# Reading a nanobody interface on the ribonuclease VapC

The binder covers a surface of VapC, a ribonuclease from Cyanophyceae, where helices give way to loops. This surface offers leucine side chains for packing, backbone groups for hydrogen bonding, and acidic and basic residues close together.

Target sequence: MGYLLDTNMVTAILKENPKVTNQLESLNRQNEEVFISGITYYEIERGLLAVKAVKKLSDFEKFLKKYQILLLDDMAIFQKASEIYADLKQRGLPIQDADIFIAATATIHNLIVVSHDSDLLRIKELQLEDWLQEELN

Starting nanobody: QWQLVESGGGLVQAGGSLRLSCTASGFLVSRKLMGWYRQTAGNEREWVAFIDDDGDINYADSVKGRFTISRDNAKNTVYLQMNSLKPEDTAVYYCATLVLVRHQGEYYWGQGTPVTVSS

Predicted structure:
Amino acid sequence: MGYLLDTNMVTAILKENPKVTNQLESLNRQNEEVFISGITYYEIERGLLAVKAVKKLSDFEKFLKKYQILLLDDMAIFQKASEIYADLKQRGLPIQDADIFIAATATIHNLIVVSHDSDLLRIKELQLEDWLQEELN
Amino acid sequence: QWQLVESGGGLVQAGGSLRLSCTASGFLVSRKLMGWYRQTAGNEREWVAFIDDDGDINYADSVKGRFTISRDNAKNTVYLQMNSLKPEDTAVYYCATLVLVRHQGEYYWGQGTPVTVSS
């Protein structure tokens, strides 16, 4: 089973969060496949460019050499995204298009999405992990 | 660990009002999508209203303008103010949130509070 890291997980990796980094290293030792979406690439790249974060851009480039980027290059992804949008609208639980495309990409590729974004919980049957899960009390 | 406790249901005449409360323990309502659902006998639960962690609110068309969802973070409680009640609002009302269980988002439900609106 492969993994798709969303934007908040990649951001945590670039900030050297030990929980996320340790989990990623464990997956690498197990030879699990890890991907990111082109949506995640865009969200991180635009943010780092906007604040001229030269060091983090370099770190991000190094990260990208290790992990494949999955593009929105299959009509099946758009069809799945449309189904997810329609279900969410009918249940009164809309989420942003970026999250819908990440979920659709993962579904078409049979991947587990790794995210701290609780909005993804709204999507039926999406496989999720949260490497930043907070303890309550 | 987690608990959702609804209260405030009862019998009311059409045109009347009720305020439902849902008090959470084990998590902060301010950090979760919180919603109200309702169910009549023999039917699936239908959504009524929800408020997310950003404070964005949505209502089902059937209750827009009559029901108001709100939360009090200090009391860790979500409310449903139901005004201008109609007999078709008769149902068991449930508070709910979403949790991650075995790699999937699933609903976590309270026990429900019955509301009966008489004509």
């Amino acid at each position: 089973m492969g993994y798709l890291l969303d934007t908040n997980m990649v951001t945590a990796i670039l900030k050297e969060n030990p929980k996320v980094t340790n989990q990623l290293e464990s997956l690498n030792r197990q030879n699990e496949e890890v991907f990111i979406s082109g949506i995640t690439y865009y969200e991180i790249e635009r943010g780092l460019l906007a604040v001229k974060a030269v060091k983090k851009l370099s770190d991000f480039e190094k990260f990208l050499k290790k992990y494949q980027i999955l593009l929105l290059d299959d009509m099946a992804i758009f069809q799945k995204a449309s189904e997810i949008y329609a279900d969410l609208k009918q249940r009164g639980l809309p989420i942003q298009d970026a999250d819908i495309f990440i979920a659709a990409t993962a579904t078409i590729h049979n991947l587990i999405v790794v995210s701290h974004d609780s909005d993804l919980l709204r999507i039926k049957e999406l496989q999720l992990e949260d490497w930043l899960q907070e303890e309550l009390n | 660990q987690w608990q959702l406790v609804e209260s405030g249901g009862g019998l009311v005449q059409a045109g009347g009002s009720l305020r439902l409360s849902c008090t959470a323990s084990g998590f902060l309502v301010s950090r979760k999508l919180m919603g109200w659902y309702r169910q009549t006998a023999g039917n699936e639960r239908e959504w009524v209203a929800f408020i997310d962690d950003d404070g964005d609110i949505n209502y089902a068309d059937s209750v827009k303008g009559r029901f108001t969802i709100s939360r009090d973070n200090a009391k860790n409680t979500v409310y449903l103010q139901m005004n201008s009640l109609k007999p078709e609002d008769t149902a068991v009302y449930y508070c709910a949130t979403l949790v991650l269980v075995r790699h999937q988002g699933e609903y976590y439900w309270g026990q429900g509070t019955p509301v009966t609106v008489s004509s």

Numbering runs sequentially along each chain and follows no antibody scheme. All structures and binding outcomes here are computer predictions, not measurements.

At the start, binder W47 and F50 cover the target's Q90–L93 stretch, while binder L33 reaches target L93 and R122. Binder D52 forms a salt bridge with R122. In CDR3, the third binding loop, L98, L100 and H103 lie along the target's L121–E129 stretch. Each round makes replacements in the parent, meaning the best design so far.

## The binding loops and the target's leucines

Round 1. G105Y/Y107F in CDR3, compared with the parent, produces much looser predicted binding. In the parent, G105 grazes target L121, L126 and L128, and Y107 grazes target R91 and L93. The variant cannot be placed reliably, and this round cannot separate the added ring from the lost hydroxyl.

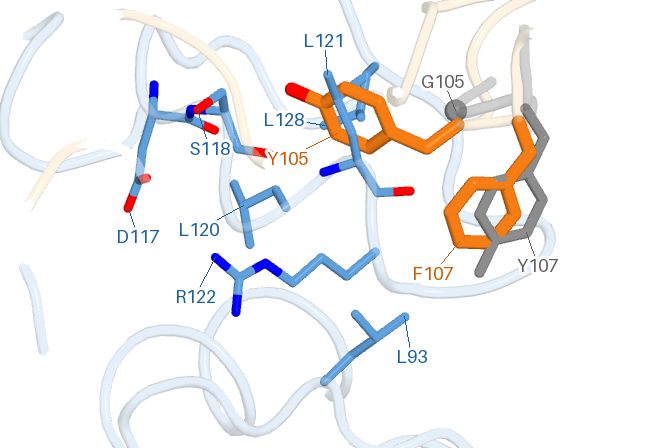
G105Y/Y107F is overlaid on the parent's pose near target L93, L121 and L128, with old side chains gray, new ones orange and target residues blue. Each close-up shows one of several predicted models, with close polar atoms joined by dashes; only those that persist from model to model count as bonds in the text.

Round 2. The complex with the binder bearing N58S is predicted to be looser than the parent's. N58, in CDR2, lightly touches target G92 and P94. Serine may be too short to reach that loop, though the variant's placement is too uncertain to confirm this.

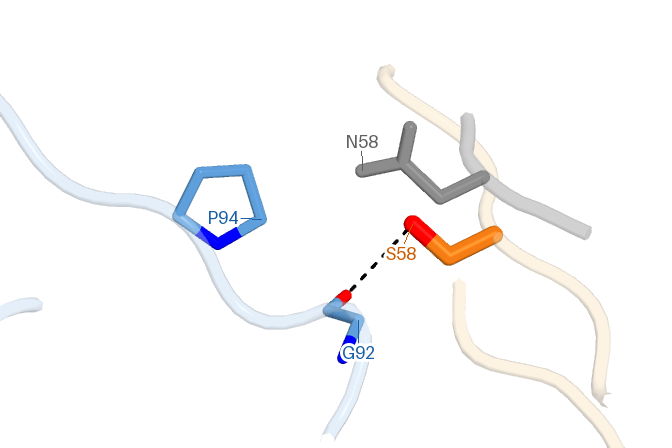
N58S is shown beside target G92 and P94.

Round 3. Binding is evaluated for L100Y, which is predicted to hurt it badly. L100 rests against target L121, L128 and E129, whereas the tyrosine variant has no dependable pose. A long, rigid ring with a polar tip plausibly fits this site less well than leucine.

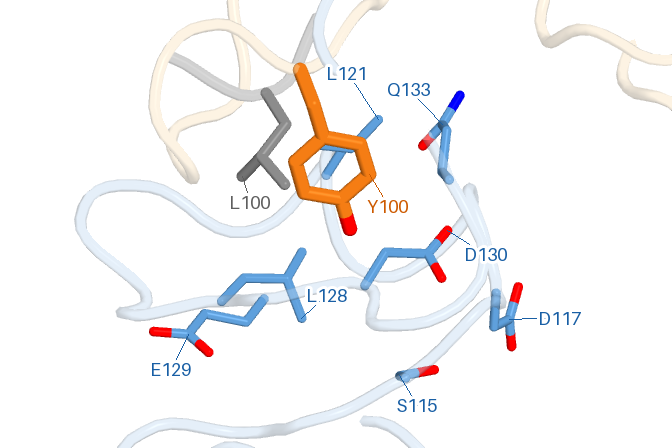
L100Y is shown among target L121, L128 and E129.

Round 4. Introduce G105W and you get a steep decline in predicted binding. Glycine, with no side chain, already brushes target L121, L126 and L128. The variant's position is unresolved, but tryptophan probably needs more room than exists here.

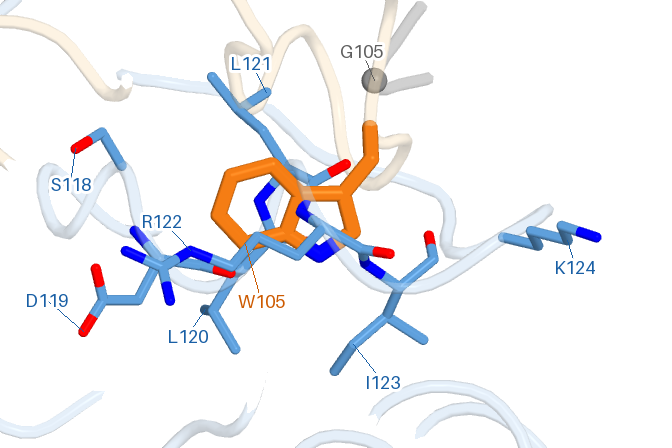
G105W is overlaid on the parent's pose near target L121, R122 and I123.

Round 5. F27Y in CDR1 produces much looser predicted binding than the parent. F27 has no lasting contact with the target, and the variant yields no trustworthy structure of the complex. The contacts do not explain why a hydroxyl costs so much.

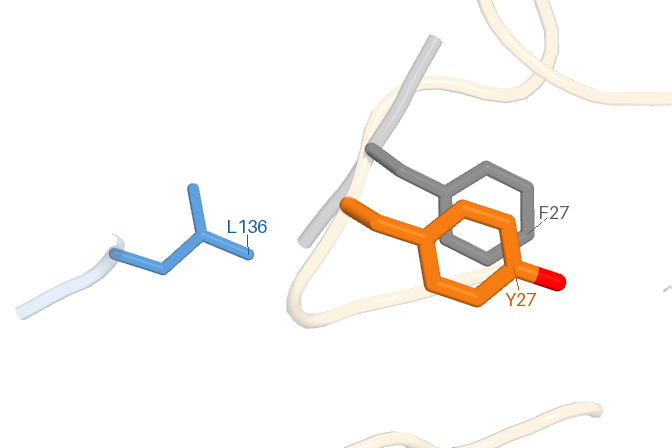
F27Y is shown with target L136.

Round 6. With Y107K, the modelled complex is likely far looser than the parent's. Y107 skims target R91 and L93, while the lysine variant has no clear placement. Losing a ring beside leucine and adding positive charge near arginine could both contribute.

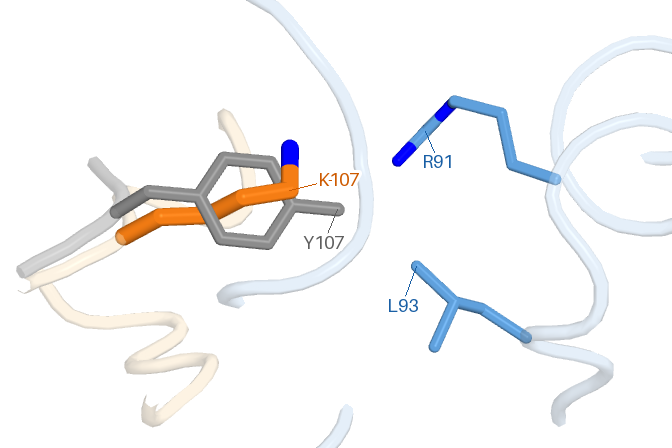
Y107K is overlaid on the parent's pose beside target R91 and L93.

Round 7. G105S is evaluated, and it helps predicted binding. Where glycine made only glancing contact, serine packs against target L121 and hydrogen-bonds to its backbone. Elsewhere, binder W2 loses its packing against target L136. Serine seems small enough to fit where tryptophan does not, while offering the backbone a polar partner. This variant becomes the parent.

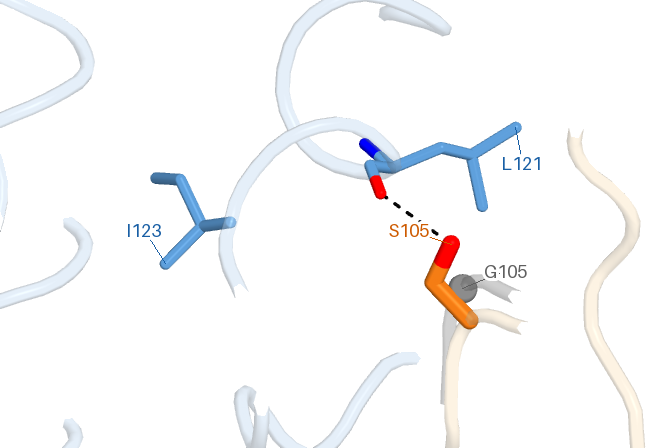
G105S is shown beside target L121 and I123.

## Around target L93 and L136

Round 8. Introduce F50E and predicted binding falls sharply. F50, in CDR2, lies against target G92 and L93, and no reliable pose emerges with glutamate. The likely problem is that a charged group, which prefers water, replaces a ring covering nonpolar surface.

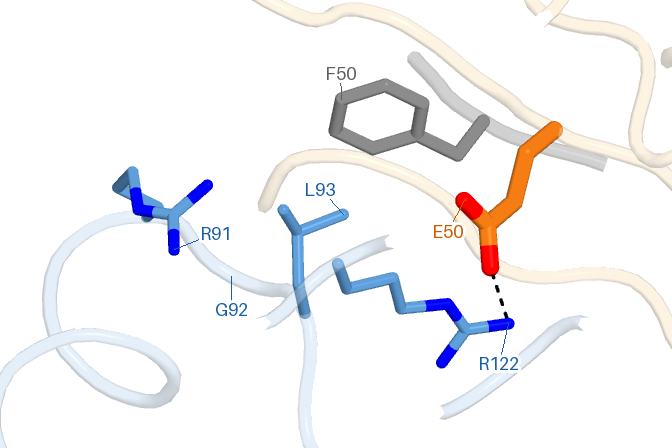
F50E is shown with target R91, G92, L93 and R122.

Round 9. V99I in CDR3 produces predicted binding about equivalent to the parent's. Valine only brushes target L121, while isoleucine packs against target L136, as binder W2 now does again. Added contact need not mean added affinity, and the parent keeps V99.

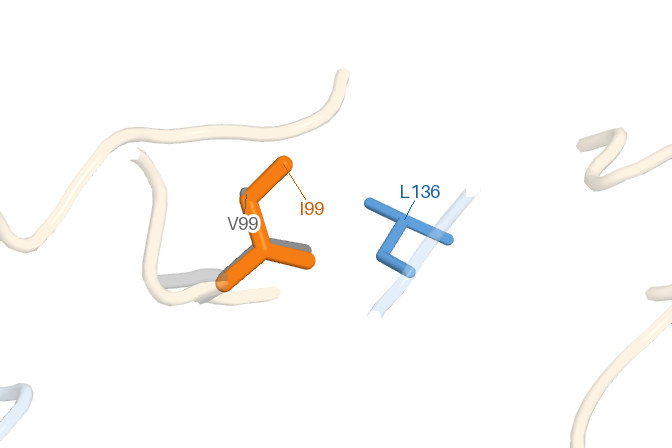
V99I is shown beside target L136.

Round 10. The complex bearing F27Y, now in the parent with S105, is predicted to be looser. Tyrosine just reaches target L136, where phenylalanine had no stable contact. That does not explain the loss, but its direction agrees with round 5.

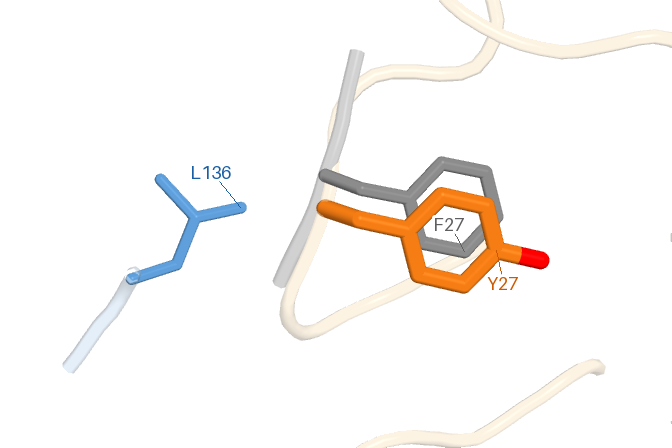
F27Y, made in the S105 parent, is shown with target L136.

Round 11. Binding is evaluated for Y107W, which is predicted to help it greatly. Tyrosine only skimmed target R91 and L93, but tryptophan settles against L93. Its broader ring probably covers the leucine better, a reading consistent with the poor result for lysine. The gain comes even though binder N58 loses a hydrogen bond that it made to the target's G92 backbone in the parent. W107 is carried forward alongside S105.

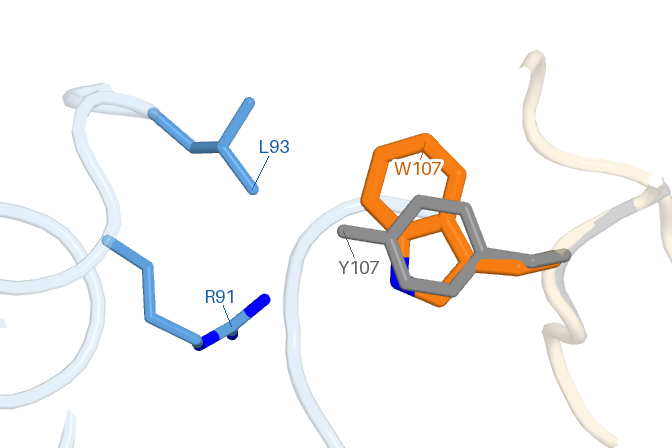
Y107W is shown beside target R91 and L93.

Round 12. Introduce F27M/L98M and you get a large decline in predicted binding. Position 27 still has no steady partner, and M98 packs against target L121 and R122 as leucine did. Flexible methionine may fit less snugly, but the contacts reveal no cause, and neither replacement can be blamed alone.

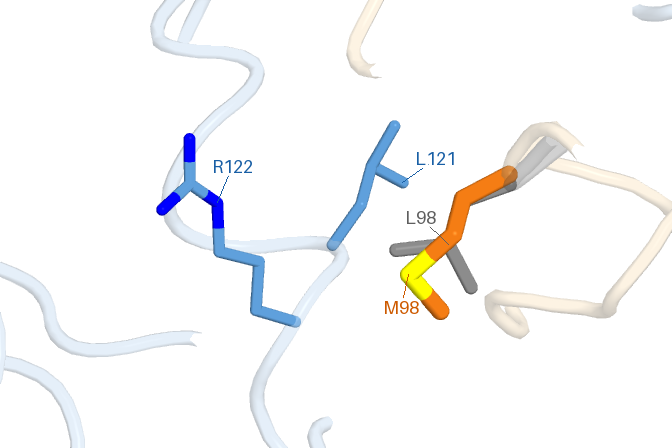
L98M is shown beside target L121 and R122.

Round 13. F27W, compared with the parent, produces roughly equivalent predicted binding. Neither ring holds a contact with the target, and F27 stays. Since tryptophan is tolerated, size alone seems not to explain the tyrosine results.

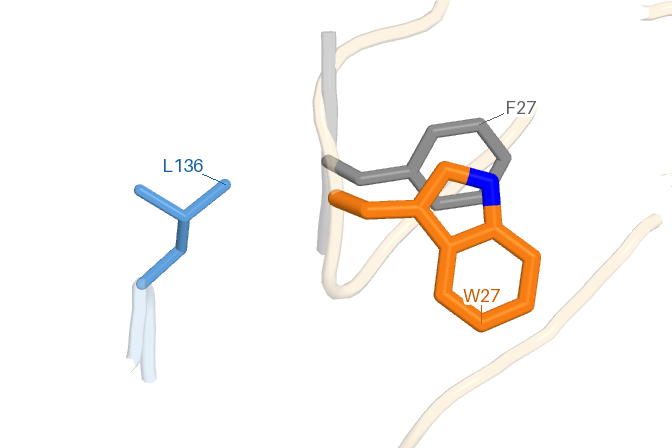
F27W is shown with target L136.

## The target's R122 helix and the loop beyond

Round 14. The complex bearing L98I/Q104H is expected to be looser than the parent's. I98 retains the packing against target L121 and R122. Binder Q104 rested against target E125, whereas histidine only grazes L126 and L128. Either that lost packing or the different branching at 98 could be responsible.

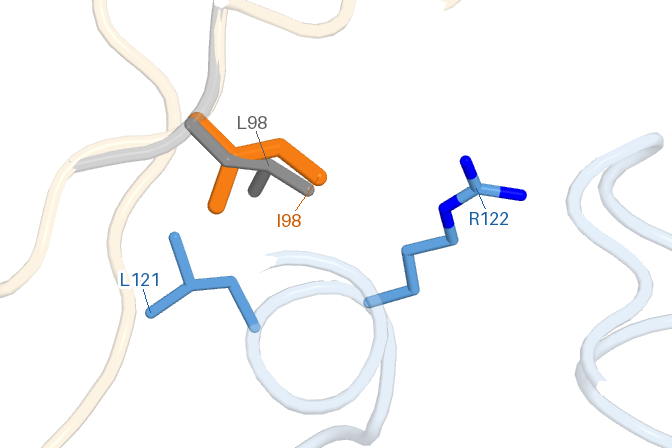
L98I is shown beside target L121 and R122.

Round 15. D52E is evaluated, and it hurts predicted binding. Glutamate preserves the salt bridge to target R122 but comes close to the negatively charged target D119. Binder D53 no longer sits near D119, yet the design still ranks lower. The shorter aspartate at 52 apparently reaches the arginine with less repulsion.

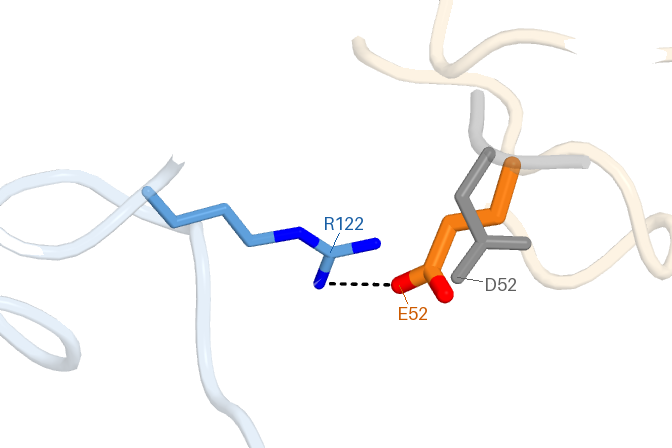
D52E is shown beside target R122.

Round 16. Introduce L100E and predicted binding drops steeply. Leucine packs against target L121, L128 and E129, while the glutamate variant cannot be positioned with confidence. A carboxylate would presumably suit neither the leucines nor the like charge of E129.

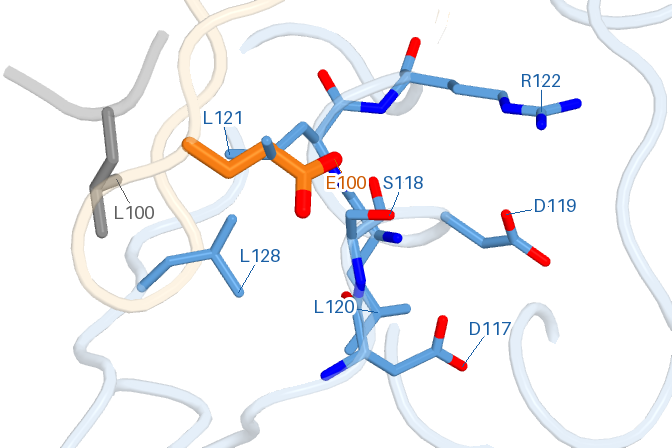
L100E is overlaid on the parent's pose near target D117, L121 and L128.

Round 17. D53K/H103I, compared with the parent, produces tighter predicted binding. D53 held a negative charge near target D119, and lysine turns that pairing into a salt bridge. I103 keeps histidine's packing against target Q127 and E129 and the backbone-to-backbone hydrogen bond with L128, but gives up histidine's other hydrogen bonds to L128 and E129. The charge reversal is an attractive explanation, although neither replacement is tested alone. Both are carried forward.

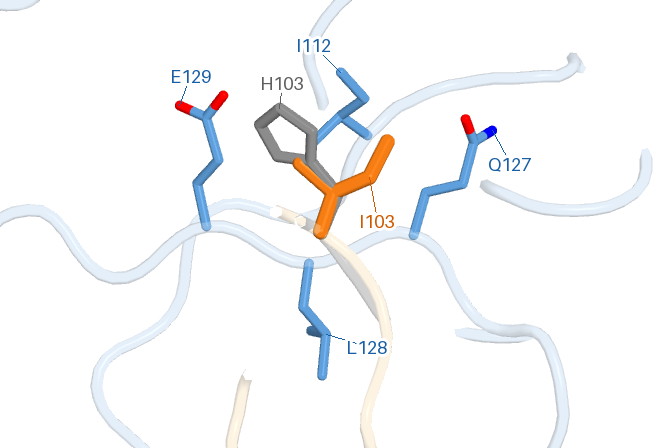
H103I is shown with target I112, Q127, L128 and E129.

## The whole interface

The best design overall carries D53K/H103I/G105S/Y107W. Its interface is modelled with confidence, and its predicted binding is far better than that of the starting nanobody.

Final sequence: QWQLVESGGGLVQAGGSLRLSCTASGFLVSRKLMGWYRQTAGNEREWVAFIDKDGDINYADSVKGRFTISRDNAKNTVYLQMNSLKPEDTAVYYCATLVLVRIQSEWYWGQGTPVTVSS

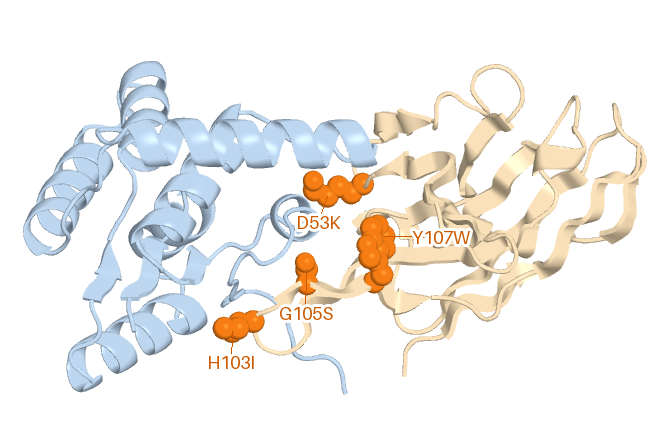
The final complex is shown with the target pale blue, the binder pale orange and the side chains that differ from the start as orange spheres.

Around the target's Q90–P94 stretch, the predictions favor broad nonpolar cover. Binder L33, F50 and W107 gather on L93, with tryptophan the best residue tried at 107. Framework W47 lies against target R91 and G92 and hydrogen-bonds to the Q90 backbone. Binder N58, preferred over serine, meets G92 and P94.

Along target L121 and the following loop, they favor leucine at binder position 100, retaining L98, and a small hydrogen-bonding serine at 105. Binder position 103 pairs backbone to backbone with target L128, whether it holds histidine or isoleucine. At the charged helix, the favored design sets a short acid, D52, against target R122, and a base, K53, against target D119, though K53 is supported only together with I103.

The predictions argue against glutamate at binder positions 50, 52 and 100, lysine at 107, and bulky rings at 100 or 105. They also disfavor tyrosine at 27, for reasons the contacts leave open. In sum, they favor a binder that covers the target's leucines with nonpolar side chains of suitable size, hydrogen-bonds to its exposed backbone, and meets the helix's charges with opposite ones.